Interviewer: The target is chloroplastic Protease Do-like 8 from flowering plants, possibly just one domain of it: MSYACQVVRAGLNIEIAPDLIANQLNVRNGALILQVPGNSLAAKAGLLPTTRGFAGNIVLGDIIEAVDGKPVRSKADLYKALDNYNIGDEVRLKIRRGNENMELSIALEEKDS

The starting binder is a nanobody, numbered sequentially rather than by an antibody scheme: QVQLVESGGGLVQAGGSLRLACIASGRTKSIYEMAWFRQAPGKEREFVAAINFFGGNAYYGESVKGRFTISRDNAKNTVYLQMNRLKPEDTAVYFCAAEMFHRGGGGSPYPDVFWGQGTQVTVSS

Predicted starting complex, target first:
């Protein structure tokens, strides 16, 4: 008989744009949110996904720029900033939404496997 | 939970102008884009114009470019459609639409869309 161990990691349960995609969308600083699953703590906290408008135009979602004061300049920065947190820990995100900056708090959950 | 009310429709002669207004009320804070569509009898609903709330970019259907202008009054949750040099083929019911971020369960990638009841525009030759 065999069994496997899994390392359970804390995360936001959101899809972040790869750097190439973010750059094509003129997002040069921060982590751009592409998708926010409806049942996620991220959705309940009010994080917004990237979507399309009536003419097929891209409408950018939230861009994460800091986690608990630690700057986030890219997708990799976001994941690094979250490495030291546990499931259930609350983090304070600095985000850009359109032309406005704001902060919100969100509890981390198990990363989707 | 969003209501859209159109106004400003009516009868106008070809070459004339009309200004439509759409007022959004209710839970309007998550609206990120509003648009005008139109539907003539026996035809499919046609995109006319849209305005994005995150920067104010405007988009137009090919048949109305250069003649129609969409604008927004941020303070009143109101979007306008200025229609100039009207033609008989612009005759239709004009509908206001609003898109807002989806907040339901299930992770849908599609926005919630709300529609007004429409206002008739008739352009006589």
């Amino acid at each position: 008989m065999s069994y496997a161990c899994q390392v359970v990691r804390a995360g936001l349960n959101i899809e972040i744009a790869p750097d190439l995609i973010a750059n094509q969308l003129n997002v040069r600083n921060g982590a751009l949110i592409l998708q926010v699953p409806g049942n996620s703590l991220a959705a309940k906290a009010g994080l917004l996904p990237t979507t399309r408008g009536f003419a097929g135009n891209i409408v950018l979602g939230d861009i994460i720029e800091a986690v608990d004061g630690k700057p986030v300049r890219s997708k990799a920065d976001l994941y690094k900033a979250l490495d030291n947190y546990n499931i259930g820990d609350e983090v304070r995100l600095k985000i850009r939404r359109g032309n406005e900056n704001m902060e919100l708090s969100i509890a981390l959950e198990e990363k989707d496997s | 939970q969003v209501q859209l009310v159109e106004s400003g429709g009516g009868l106008v002669q070809a070459g004339g102008s009309l200004r439509l207004a759409c007022i959004a009320s209710g839970r309007t804070k998550s609206i990120y884009e509003m648009a005008w569509f139109r539907q003539a009898p026996g035809k499919e609903r046609e995109f006319v114009a849209a305005i994005n709330f995150f920067g104010g970019n405007a988009y137009y259907g090919e048949s109305v470019k250069g003649r129609f202008t969409i604008s927004r009054d941020n303070a009143k949750n109101t979007v306008y459609l200025q229609m100039n040099r009207l033609k008989p083929e612009d005759t239709a019911v004009y509908f206001c639409a609003a898109e807002m971020f989806h907040r339901g369960g299930g992770g849908s990638p599609y926005p919630d869309v709300f529609w007004g009841q429409g206002t008739q525009v008739t352009v006589s030759s």

How does it sit?

Designer: Every structure and outcome here is computed, not measured. Binder Glu33, Ala35, Phe37, Ala97, Glu99 and Val113 surround the target's loop residue Phe54. The binder has its own Phe54, in CDR2, lying against target Val59, Arg97 and Gly98.

Interviewer: Take p.Ala50Lys/p.Phe101Met/p.Val113Thr. Ala50 in CDR2 grazes target Phe54; in CDR3, Val113 packs on that ring and Phe101 on target Leu48, Pro49 and Thr51. Would the complex be more or less stable?

Designer: Far less stable, by prediction, with no reliable pose. Charge and polarity beside the target's ring may be costly, but the edits can't be separated.

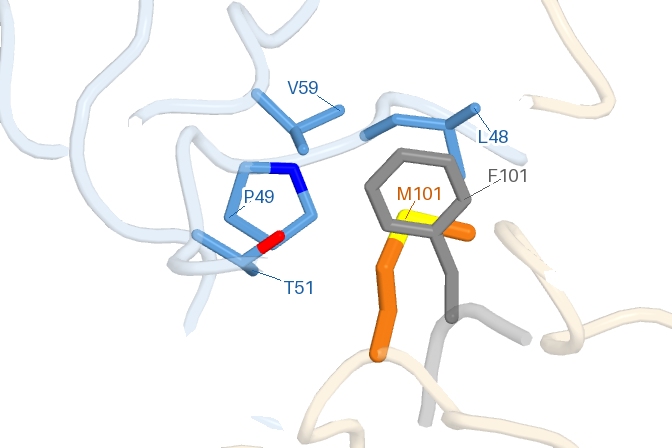
Binder p.Phe101Met near target Leu48, Pro49, Thr51 and Val59, with the old side chain gray, the new one orange and the target blue. Here and below, any dashes link polar atoms that lie close in one sampled model; the text counts only contacts that most of the models share.

Interviewer: Arg103 in CDR3 brushes target Gly46 and Leu48. If we make p.Arg103Gly, do we lose affinity?

Designer: No, predicted affinity is kept. Gly103 has no lasting contact, but binder Phe54 reaches target Leu48 and binder Gly105 hydrogen-bonds to target Gly38, perhaps compensating. We keep the starting design.

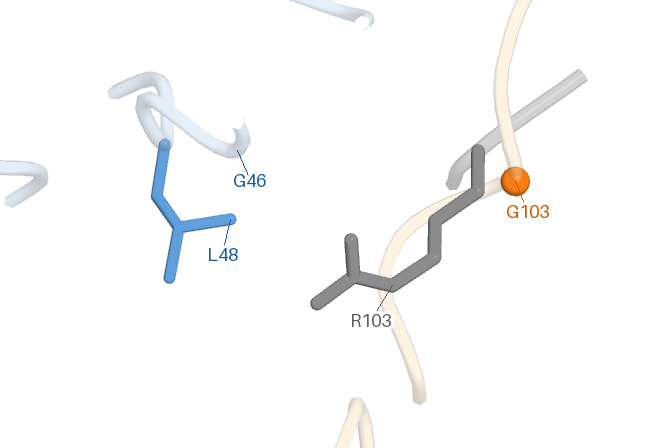
Binder p.Arg103Gly near target Gly46 and Leu48.

Interviewer: Ala35 in CDR1 rests against target Phe54. With p.Ala35Leu, would binding suffer?

Designer: Yes, predicted binding suffers badly, and no dependable pose emerges. Leucine probably fills space the target's ring needs.

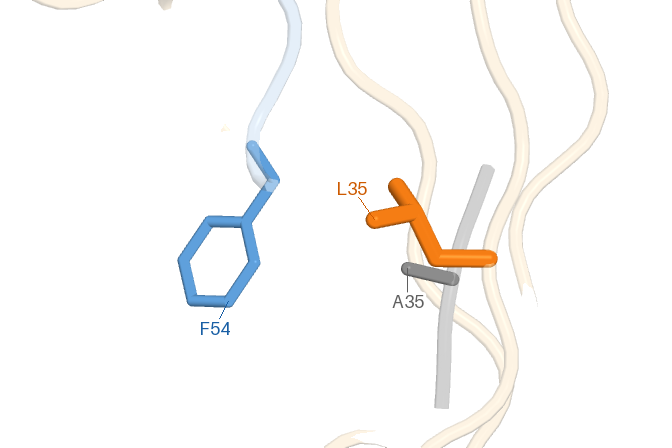
Binder p.Ala35Leu near target Phe54.

Interviewer: Tell me what p.Ala35Tyr/p.Gly104His does to affinity. Besides that same alanine, it changes a CDR3 glycine that skims target Gly38.

Designer: It lowers predicted affinity sharply, leaving the pose uncertain. Crowding at position 35 would fit the leucine result, though histidine may contribute.

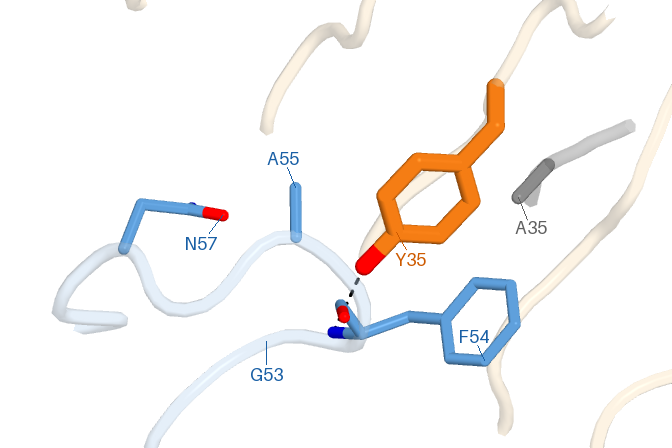
Binder p.Ala35Tyr near target Gly53, Phe54, Ala55 and Asn57.

Interviewer: Does p.Ala35Phe/p.Asn52Thr/p.Gly55Thr hurt binding? Ala35 meets the target's ring; in CDR2, Asn52 brushes target Asn57 and Val59, and Gly55 target Asn99.

Designer: Yes, it is predicted to hurt greatly, with no trustworthy pose. Bulk at 35 is again the likely cause, so the threonines can't be judged.

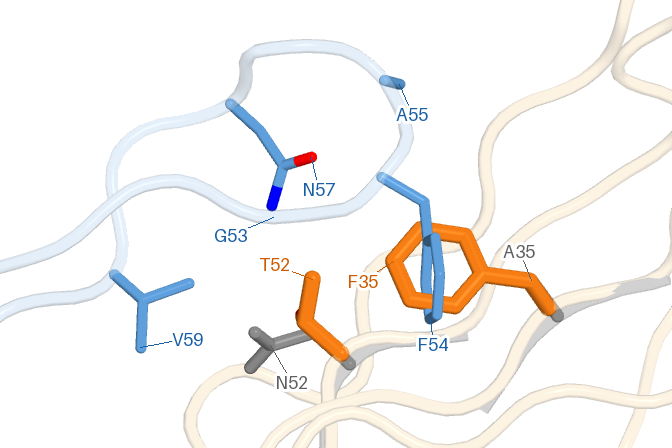
Binder p.Asn52Thr and p.Ala35Phe, laid onto the earlier pose, near target Phe54, Asn57 and Val59.

Interviewer: In CDR3, Glu99 lies against target Phe54, while Pro109 has no persistent contact. With p.Glu99Arg/p.Pro109His, is the complex more or less stable?

Designer: More stable, as modelled, making this the best design so far. Arg99 packs on target Gly53 as well as Phe54, while His109 finds no steady partner. Arginine's long, cationic side chain may suit an aromatic neighbour, though neither edit is isolated.

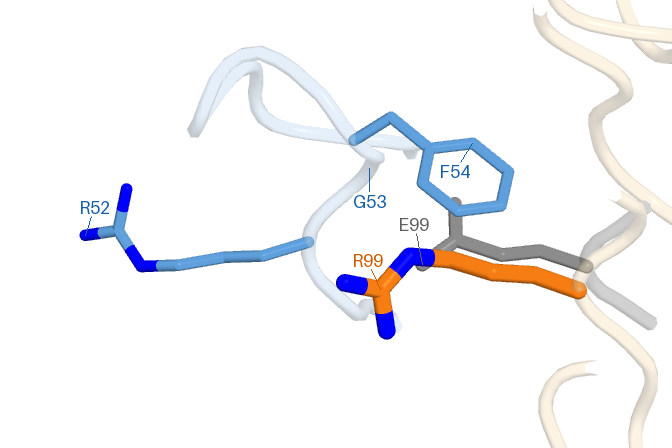
Binder p.Glu99Arg near target Arg52, Gly53 and Phe54.

Interviewer: Tyr59 in CDR2 covers target Ala55 and Asn57; Gly105 in CDR3 touches nothing consistently. If we make p.Tyr59Ser/p.Gly105Arg, do we lose affinity?

Designer: Yes, predicted affinity falls. Ser59 hardly reaches those residues and Arg105 finds no partner. Binder Ala50 gains packing on target Phe54, but Glu33 loses its hydrogen bond to target Asn57. Tyrosine's broad ring probably supports this edge.

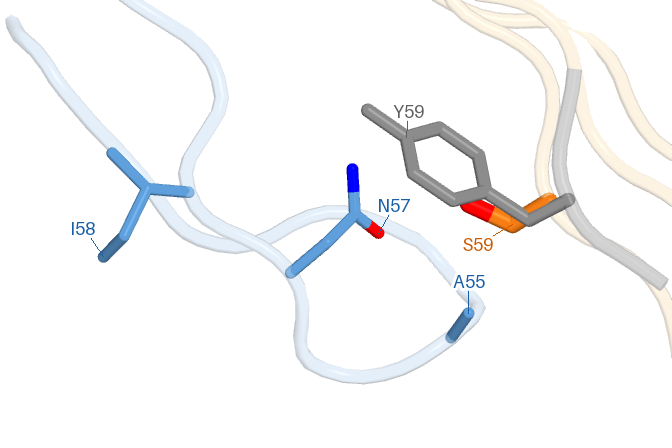
Binder p.Tyr59Ser near target Ala55, Asn57 and Ile58.

Interviewer: Phe101 sits on target Leu48, Pro49 and Thr51. Would binding suffer with p.Phe101Tyr alone?

Designer: No, it is expected to hold steady. Tyrosine keeps Leu48 and Pro49 but loses Thr51, so either ring seems adequate. The edit isn't adopted here.

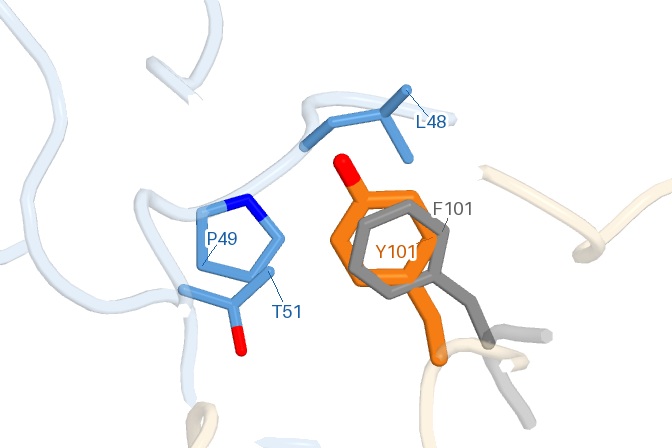
Binder p.Phe101Tyr near target Leu48, Pro49 and Thr51.

Interviewer: Tell me what p.Tyr32Phe/p.Ala50Trp/p.Phe101Tyr does. Tyr32 in CDR1 packs on target Thr51 and Val59, Ala50 grazes target Phe54, and Phe101 sits as before.

Designer: It lowers predicted affinity steeply, and no convincing pose remains. Tyr101 was tolerated alone, so I suspect tryptophan crowds the target's ring, though losing the Tyr32 hydroxyl could matter.

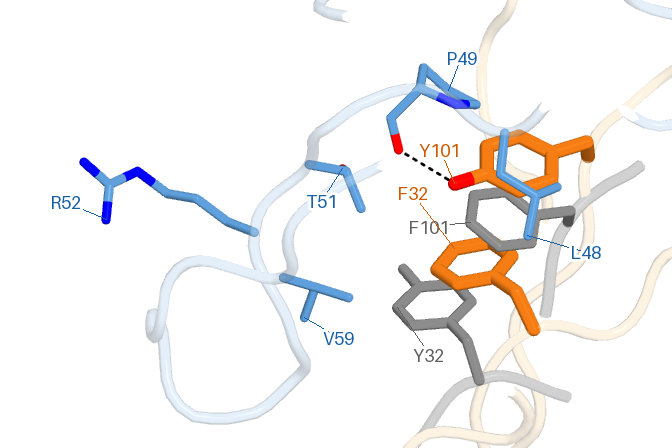
Binder p.Phe101Tyr and p.Tyr32Phe near target Leu48, Pro49, Thr51, Arg52 and Val59.

Interviewer: Gly55 just reaches target Gly98 and Asn99. Does p.Gly55Val hurt binding?

Designer: No, it is predicted to help, giving a new best design so far. Val55 packs on target Gly98, and binder Phe54 gains packing on target Val59. A small side chain likely fills a gap that glycine leaves.

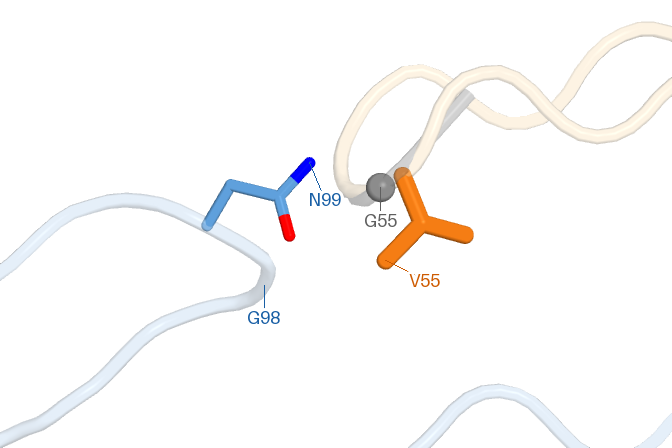
Binder p.Gly55Val near target Gly98 and Asn99.

Interviewer: Consider p.Val55Ser/p.Gly107Glu/p.His109Leu. Val55 meets target Gly98. In the current model, Gly107 in CDR3 shares a backbone hydrogen bond with target Gly38, and His109 now packs on target Val36, Ala43 and Pro49. More or less stable?

Designer: About equally stable, by prediction, so nothing carries forward. Ser55 trades packing for a backbone hydrogen bond to target Asn99, and Glu107 keeps the Gly38 bond. Leu109 preserves the packing and adds a backbone bond to Val36, while binder Phe54 loses target Val59. Gains and losses may cancel.

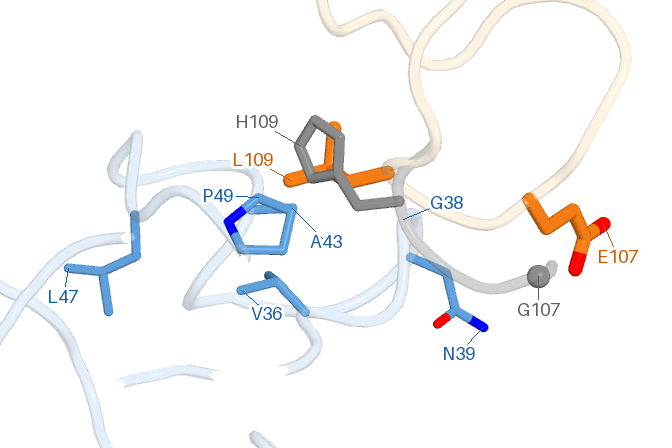
Binder p.His109Leu and p.Gly107Glu near target Val36, Gly38, Ala43 and Pro49.

Interviewer: Tyr32 packs on target Thr51 and Val59 and hydrogen-bonds to the target's Arg52 backbone. Ala97 in CDR3 touches target Phe54, and Gly104 skims target Gly38 and Asn39. With p.Tyr32Arg/p.Ala97Ser/p.Gly104Asn, do we lose affinity?

Designer: Yes, computed affinity falls. Arg32 shifts to target Leu48 and hydrogen-bonds to the backbones of Pro49 and Leu60. Ser97 still meets the ring, Asn104 only grazes Gly38, and binder Phe54 loses target Val59. The redirected arginine or a polar serine beside the ring could be responsible.

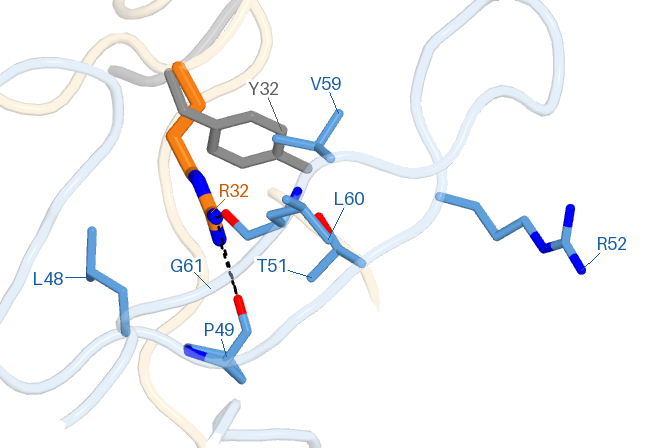
Binder p.Tyr32Arg near target Leu48, Pro49, Thr51, Arg52, Val59 and Leu60.

Interviewer: Would binding suffer with p.Gly104Ser/p.His109Val/p.Pro111Thr? Gly104 and His109 sit as just described, and Pro111, also in CDR3, brushes target Thr51.

Designer: No, predicted binding improves, and this becomes the best design so far. Val109 packs on target Val36 and Pro49 and forms a backbone hydrogen bond with Val36. Thr111 packs on Thr51, while Ser104 stays peripheral. Binder Arg103 now meets target Gly38 and Ala43, hydrogen-bonding to the Gly38 backbone. Together the edits seem to seat CDR3 more closely.

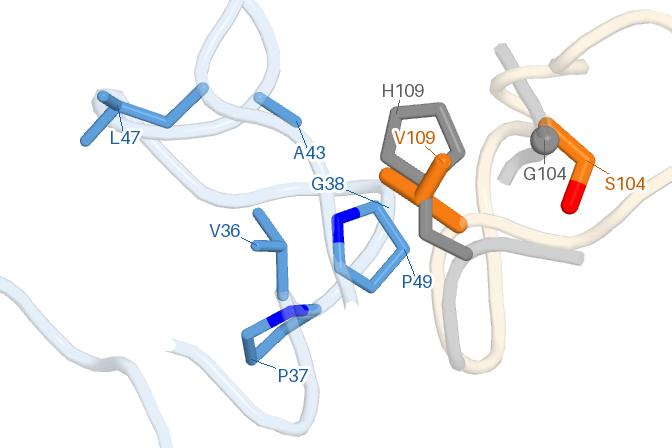
Binder p.His109Val and p.Gly104Ser near target Val36, Gly38, Ala43 and Pro49.

Interviewer: In CDR3, Ala98 lightly touches target Phe54, and Gly105 target Asn39. Tell me what p.Ala98Leu/p.Gly105Ser does to affinity.

Designer: It lowers it, in the prediction. Leu98 adds no real packing, and Ser105 has no lasting contact. These small changes don't explain the drop.

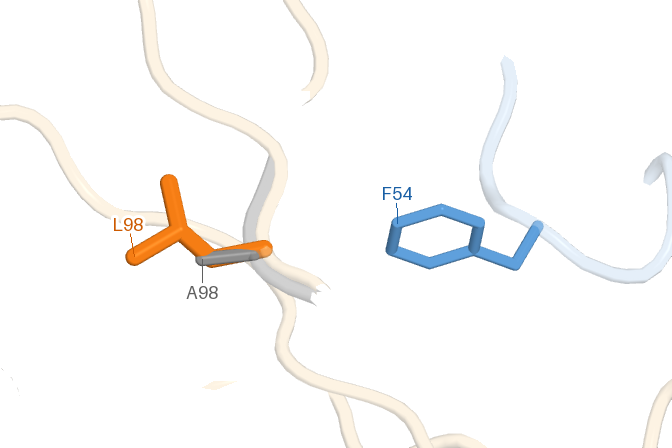
Binder p.Ala98Leu near target Phe54.

Interviewer: Does p.Phe54Tyr/p.Val109Thr/p.Thr111Gly hurt binding? Binder Phe54 rests on target Leu48, Val59 and Arg97; Val109 holds target Val36 and Pro49, and Thr111 target Thr51.

Designer: Yes, predicted binding is hurt severely. Tyr54 loses Val59, and both CDR3 positions let go. Binder Tyr32 and Arg103 lose their hydrogen bonds to the target backbone, and Arg99 leaves target Gly53. Added polarity at nonpolar contacts and the missing side chain at 111 may share the blame.

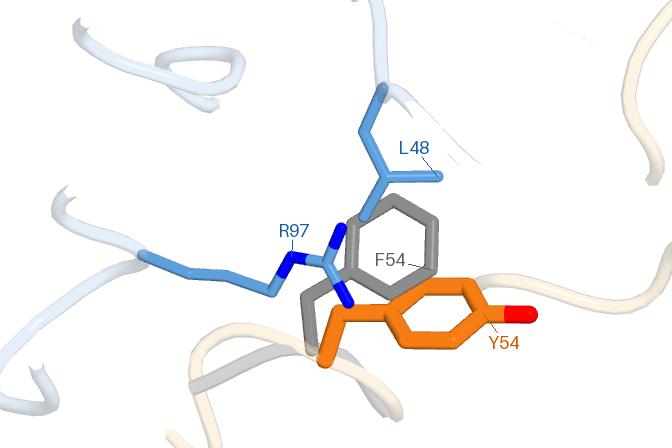
Binder p.Phe54Tyr near target Leu48 and Arg97, with the old binder laid onto the new pose.

Interviewer: Take p.Phe54Ile/p.Arg99Tyr/p.Gly105Phe. Binder Phe54 sits as before, Arg99 lies on target Gly53 and Phe54, and Gly105 brushes target Asn39. More or less stable?

Designer: Much less stable, as computed. Ile54 keeps only Arg97, Tyr99 retains arginine's partners, and Phe105 finds none. Binder Val55 leaves target Gly98, Val109 loses its backbone bond, and Arg103 switches its hydrogen bond from target Gly38 to Ala43. Isoleucine may be too short to span the patch, but it isn't tested alone.

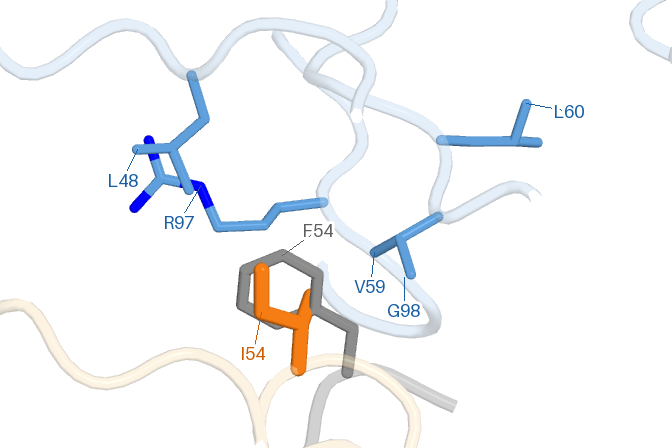
Binder p.Phe54Ile near target Leu48, Val59 and Arg97.

Interviewer: If we make p.Tyr32Ser/p.Phe101Tyr/p.Gly107Glu, do we lose affinity? Tyr32 contacts target Thr51, Arg52 and Val59, Phe101 target Leu48, Pro49 and Thr51, and Gly107 bonds to the target's Gly38 backbone.

Designer: No, we gain predicted affinity, and these edits are kept. Ser32 only skims Val59, but binder Glu33 now packs there. Tyr101 holds Leu48 and Pro49, and Glu107 preserves the backbone bond. Shrinking position 32 may let its neighbour settle closer, though the contacts don't fully explain the gain.

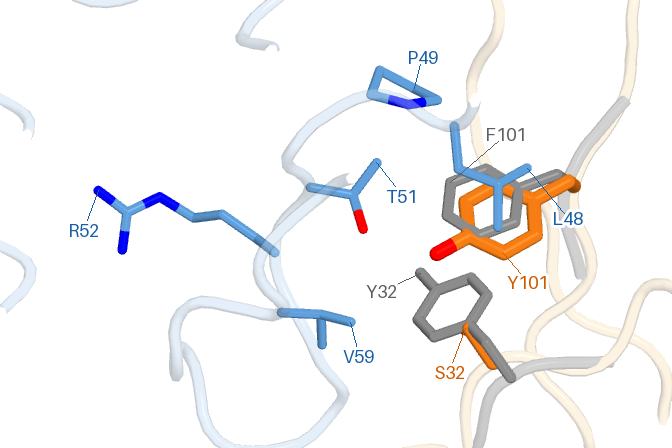
Binder p.Phe101Tyr and p.Tyr32Ser near target Leu48, Pro49, Thr51, Arg52 and Val59.

Interviewer: Which design is best overall?

Designer: That last mutant, with a confident modelled interface and far better predicted binding than the start. It carries p.Tyr32Ser/p.Gly55Val/p.Glu99Arg/p.Phe101Tyr/p.Gly104Ser/p.Gly107Glu/p.Pro109Val/p.Pro111Thr.

Its sequence is: QVQLVESGGGLVQAGGSLRLACIASGRTKSISEMAWFRQAPGKEREFVAAINFFVGNAYYGESVKGRFTISRDNAKNTVYLQMNRLKPEDTAVYFCAARMYHRSGGESVYTDVFWGQGTQVTVSS

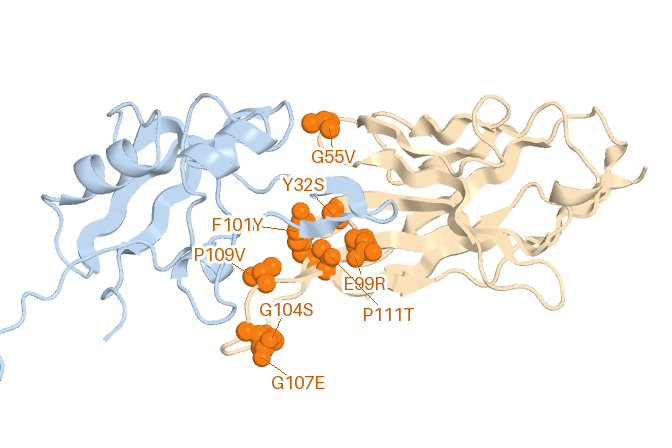
The whole final complex, with the target pale blue, the binder pale orange and side chains that differ from the start as orange spheres.

Interviewer: What does this target want from a binder?

Designer: The predictions favor a roomy pocket for target Phe54, with alanines at binder 35, 50 and 97, lined by Phe37, Phe47, Arg99 and Val113. At its rim, Glu33 hydrogen-bonds to the target's Phe54 backbone and to Asn57, and Tyr59 covers target Ala55 and Asn57.

They also favor phenylalanine at binder 54 across target Leu48, Val59 and Arg97, a small side chain such as valine at 55, and an aromatic ring at 101 over target Leu48 and Pro49. CDR3 does best following the target's Gln35 to Gly38 stretch, with hydrogen bonds from Arg103, Glu107, Ser108 and Val109, a compact nonpolar side chain at 109, and Thr111 against target Thr51.

Above all, they argue against bulk at binder 35. Large residues at 50, replacing binder Phe54 and shrinking Tyr59 also look risky, though those changes only appear alongside other edits.